Edits to an antibody Fv against an HPt domain-containing protein

The target was an HPt domain-containing protein: MNAKSDMSKLSSEQRQRFASAIERVGDDEDILIVLAEMASEDAPVLMKKLEGEISNGFFDAAAQTAHALKGLLSTFETGEPVEGLQSLIDSARQGDEKETTQLFNSLKPELLNLVDLVSQLP

The starting Fv had a heavy chain (HC) and a light chain (LC), each numbered sequentially: VH: QVQLVQSGAEVKKPGASVKVSCKASGYTITLYAMEWVRQAPRQGLEWMGEIDFADGDTRLNQKFKDRVTMTRDTSTSTVYMELSSLRSEDTAVYYCARTSPFIPMPYWGQGTLVTVSS VL: DIVMTQTPLSLSVTPGQPASISCRSSQSLLDDGGTNGLYWYLHKPGQPPQLLIYEAFIRESGVPDRFSGSGSGTDFTLKISRVEAEDVGVYYCMQDFDDPYTFGGGTKVEIK

All structures and changes in binding reported here were predicted, not measured.

The first step made the framework edit LC Tyr54Ala in the starting design, which served as the initial reference. The tyrosine had rested against target Val45. The prediction was reduced binding, and the edit was dropped. The complex could not be modelled reliably, but alanine was probably too short to offer anything in place of the lost contact.

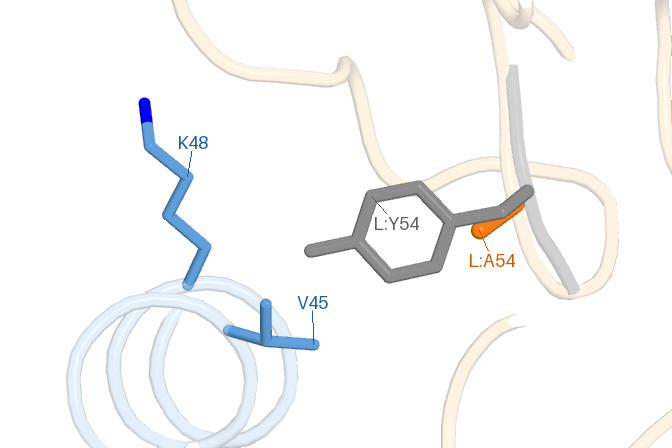
LC Tyr54Ala near target Val45 and Lys48, with the old side chain gray, the new one orange and target residues blue. Dashes in these pictures mark polar contacts in a single prediction; the text goes by what most predictions agree on, which may be fewer bonds.

LC Ser61Pro replaced a CDR-L2 serine that hydrogen-bonded to target Lys48. Its effect on predicted binding, relative to the reference, was to reduce it, so serine stayed. No dependable structure emerged. Proline has no hydroxyl and restricts the backbone, and either property may have contributed.

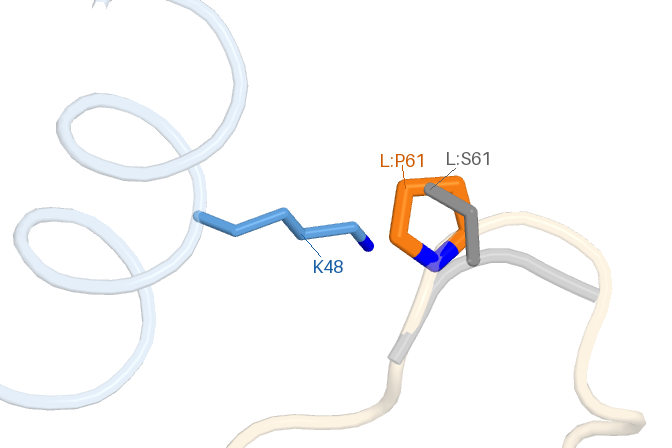
LC Ser61Pro beside target Lys48.

In CDR-H1, HC Leu31Tyr changed a leucine that lay against the helical target residues Val34, Glu37 and Met38. The edit was predicted to strongly disfavor complex formation and was discarded. The variant's placement was uncertain, but a larger, rigid ring with a polar tip may have fitted this largely nonpolar patch poorly.

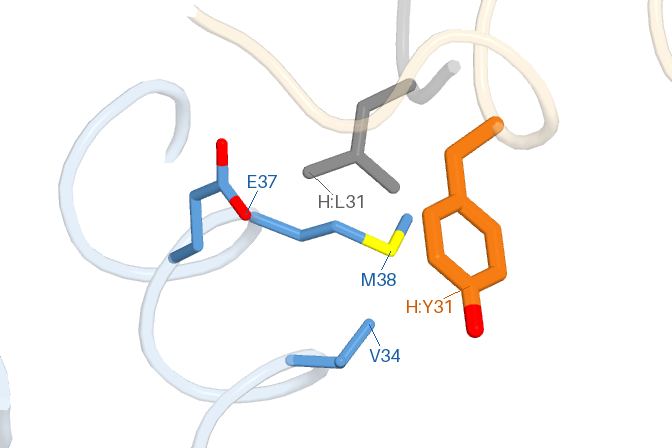
HC Leu31Tyr with target Val34, Glu37 and Met38.

The next step examined LC Ile58Gln in CDR-L2, where isoleucine contacted target Lys48 and Lys49. The prediction was much weaker binding, and the reference stood. New contacts could not be assigned with confidence. Lysine has a long hydrocarbon stem beneath its charge, and polar glutamine probably covered those stems less well.

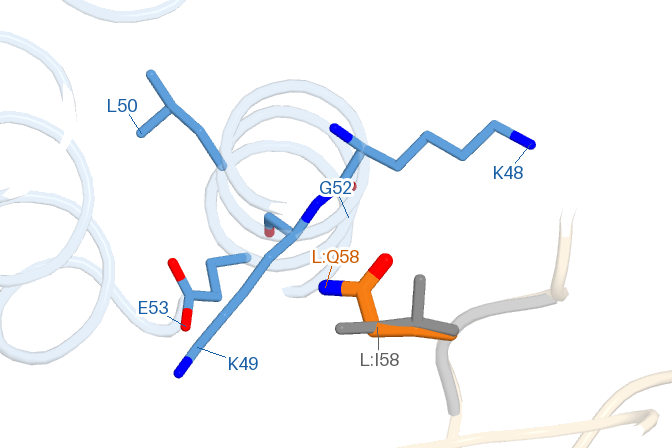
LC Ile58Gln, overlaid on the earlier design's pose, with target Lys48, Lys49, Leu50, Gly52 and Glu53.

LC Phe57Arg, also in CDR-L2, removed a ring that sat against target Gly52, Glu53 and Phe58. Relative to the reference, the variant greatly reduced predicted binding and was set aside. It had no well-defined bound arrangement. Glycine leaves an exposed stretch of helix that suits a flat ring, and any attraction of arginine to target Glu53 apparently could not replace that fit.

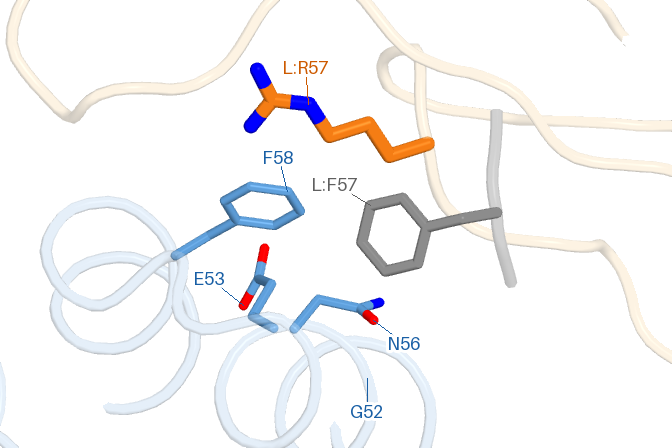
LC Phe57Arg with target Gly52, Glu53, Asn56 and Phe58.

HC Tyr32Gly removed a CDR-H1 side chain that only grazed target Glu37, Met38, Glu41 and Asp42. The edit was computed to strongly disfavor complex formation, so tyrosine was retained. No reliable complex was obtained, and such light contacts did not explain so large a loss. The ring may have supported the loop, which glycine would also make more flexible.

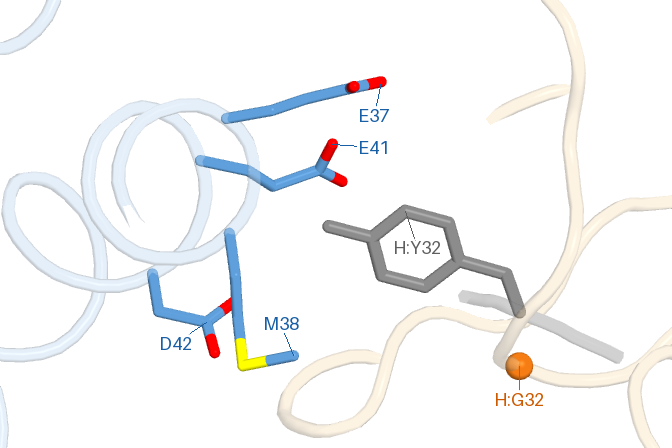
HC Tyr32Gly, overlaid on the earlier design's pose, with target Glu37, Met38, Glu41 and Asp42.

In CDR-H3, HC Ile103Leu altered a residue in contact with target Val45. The prediction was enhanced binding, and the variant became the reference. Leucine kept that contact. Elsewhere, LC Tyr54 gained contact with target Lys49, while LC Glu55 shifted its packing from that lysine to the like-charged target Glu53. These mixed changes gave no clear explanation, although moving the side chain's branch point may have let the surfaces settle together better.

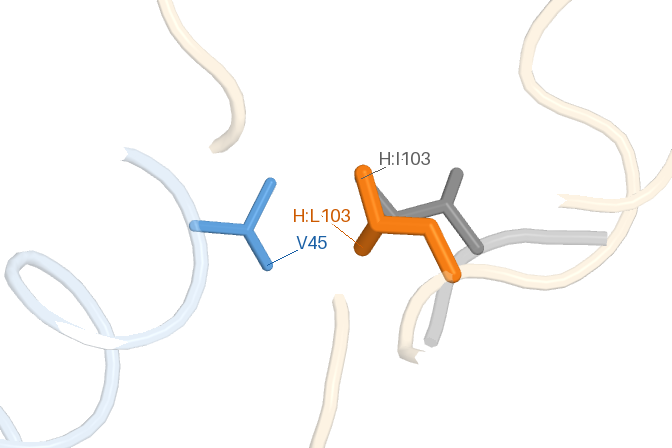
HC Ile103Leu beside target Val45.

HC Tyr107Asn shortened a CDR-H3 residue that had only marginal contact with target Glu41. Its effect relative to the new reference was a large reduction in predicted binding, and it was not kept. The bound structure was uncertain, and direct contact did not account for the loss. As with HC Tyr32, the ring may have braced neighbouring binder residues.

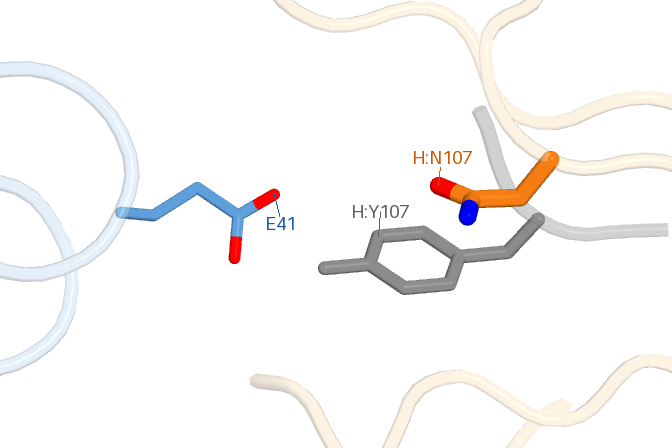
HC Tyr107Asn beside target Glu41.

LC Glu55Lys reversed a charge in CDR-L2. The glutamate had formed a salt bridge with target Lys49 while lying against the similarly charged target Glu53. The edit was predicted to strongly disfavor complex formation and was rejected. No trustworthy geometry resulted, but turning attraction to target Lys49 into repulsion probably cost more than relieving the acidic pairing could repay.

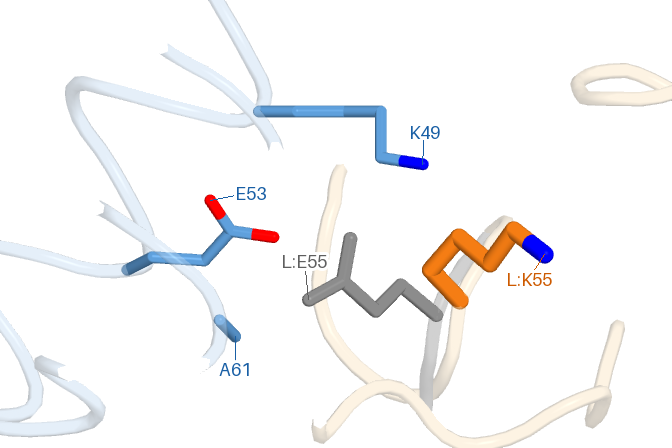
LC Glu55Lys, overlaid on the earlier design's pose, with target Lys49, Glu53 and Ala61.

LC Phe57Gln revisited the CDR-L2 ring, which in this reference touched target Gly52, Glu53, Asn56 and Phe58. The prediction was sharply reduced binding, so phenylalanine stayed. This variant also could not be placed reliably. The losses with both arginine and glutamine suggested that the site preferred an aromatic face to a flexible polar chain, charged or not.

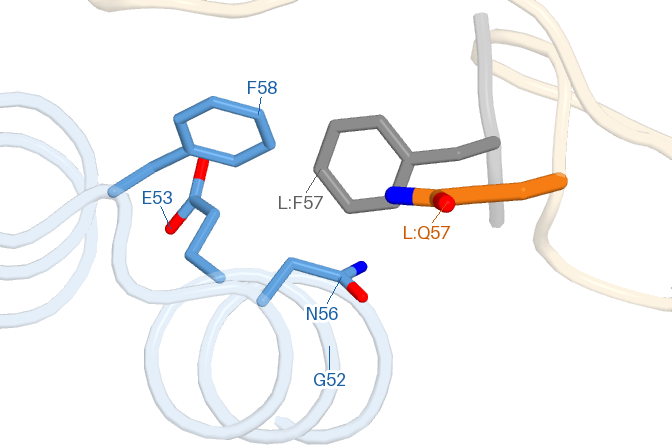
LC Phe57Gln with target Gly52, Glu53, Asn56 and Phe58.

LC Ile58Met replaced the CDR-L2 isoleucine, then resting on target Lys49. Relative to the reference, it lowered predicted binding and was dropped. Methionine reached target Lys48, Lys49 and Gly52, and the packing of LC Glu55 moved from target Glu53 back to Lys49. Wider contact thus brought no benefit. Taken with the glutamine result, this suggested a preference for a compact, branched, nonpolar side chain.

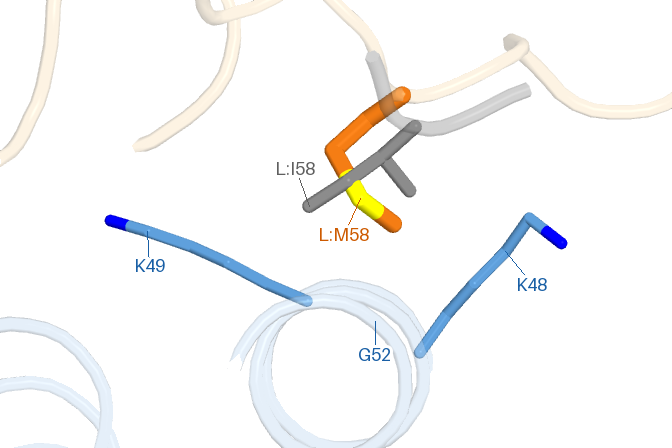
LC Ile58Met with target Lys48, Lys49 and Gly52.

HC Pro101Arg changed a CDR-H3 proline that only brushed target Asp42. The edit was predicted to favor complex formation and joined HC Ile103Leu in the reference. Arginine packed against the aspartate. Its reach and positive charge probably suited this acidic stretch of helix, although no salt bridge was seen at this step.

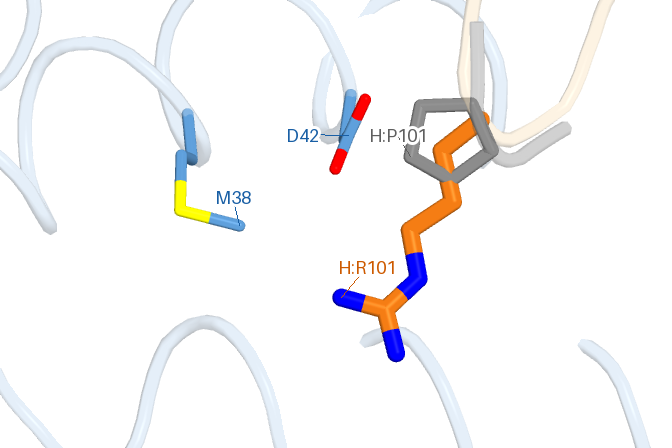
HC Pro101Arg with target Met38 and Asp42.

In CDR-H2, HC Thr58Ile changed a residue with no persistent contact with the target. The prediction was essentially unchanged binding, and the edit was not carried forward. Isoleucine likewise made no lasting contact, which probably explained the neutral result. A hydrogen bond appeared between LC Tyr54 and the backbone of target Val45, without evident benefit.

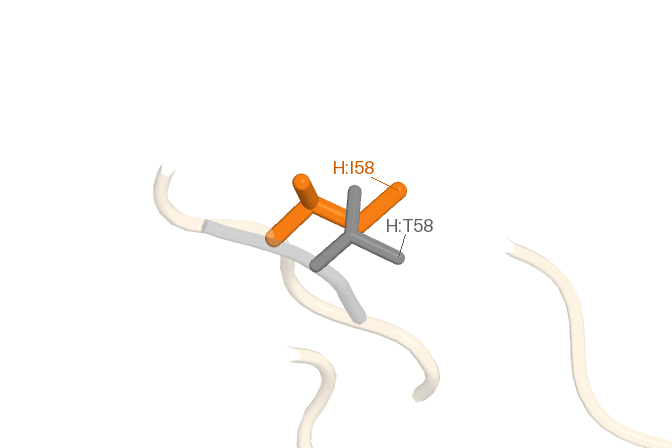
HC Thr58Ile, with no target residue near enough to be drawn.

LC Tyr54Asp replaced the framework tyrosine, which by then lay against target Val45 and Lys49. Its effect on predicted binding was to improve it, and the variant became the reference. Aspartate formed a salt bridge with target Lys49. HC Phe102 gained a backbone hydrogen bond to that lysine and contact with target Ala68, and LC Ser61 regained its hydrogen bond to target Lys48. Because alanine here had lowered predicted binding in the starting design, the gain probably came from the new charge pairing more than from removal of the ring.

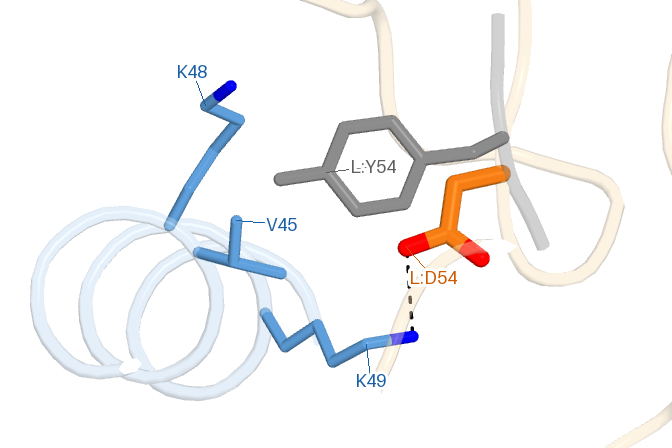
LC Tyr54Asp with target Val45, Lys48 and Lys49.

The best design overall carried HC Pro101Arg + HC Ile103Leu + LC Tyr54Asp: VH: QVQLVQSGAEVKKPGASVKVSCKASGYTITLYAMEWVRQAPRQGLEWMGEIDFADGDTRLNQKFKDRVTMTRDTSTSTVYMELSSLRSEDTAVYYCARTSRFLPMPYWGQGTLVTVSS VL: DIVMTQTPLSLSVTPGQPASISCRSSQSLLDDGGTNGLYWYLHKPGQPPQLLIDEAFIRESGVPDRFSGSGSGTDFTLKISRVEAEDVGVYYCMQDFDDPYTFGGGTKVEIK

It was predicted to bind far better than the starting design, and its interface was modelled with confidence. In this complex, HC Arg101 also formed a salt bridge with target Asp42.

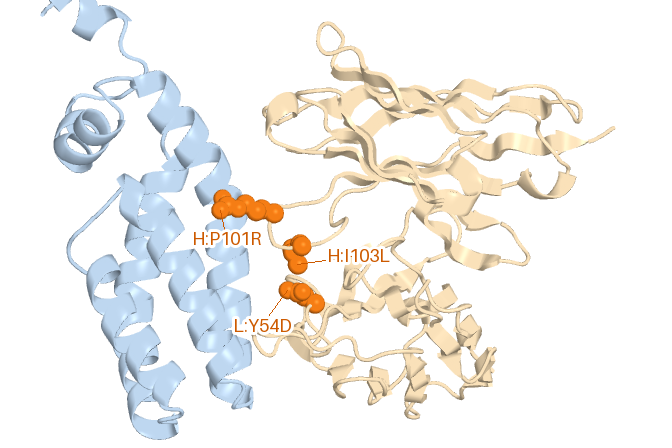
The whole final complex, with the target pale blue, the binder pale orange and side chains that differ from the start as orange spheres.

Overall, the predictions favored a binder that matched two oppositely charged regions of the target's helical surface. In the acidic region, HC Arg98 and HC Arg101 paired with target Glu41 and Asp42, respectively, supported by hydrogen bonds from HC Thr28 to target Glu37 and from HC Tyr32 and HC Ser100 to target Glu41. In the basic region, they favored acidic side chains at LC 54 and LC 55 around target Lys49, with LC Ser61 hydrogen-bonded to target Lys48.

Around these charges, the predictions favored nonpolar side chains of particular shapes. Leucine suited HC 31 against target Val34 and Met38, and HC 103 against target Val45, while isoleucine suited LC 58 along the target's lysines. Aromatic rings lay at HC 102 against target Leu46 and Ala68, and at LC 57 over target Gly52 and Phe58. The predictions argued against a positive charge at LC 55, flexible polar residues at LC 57, glutamine or methionine at LC 58, alanine at LC 54, proline at LC 61 and a bulky ring at HC 31. They also favored keeping HC Tyr32 and HC Tyr107, even where those rings seemed hardly to touch the target.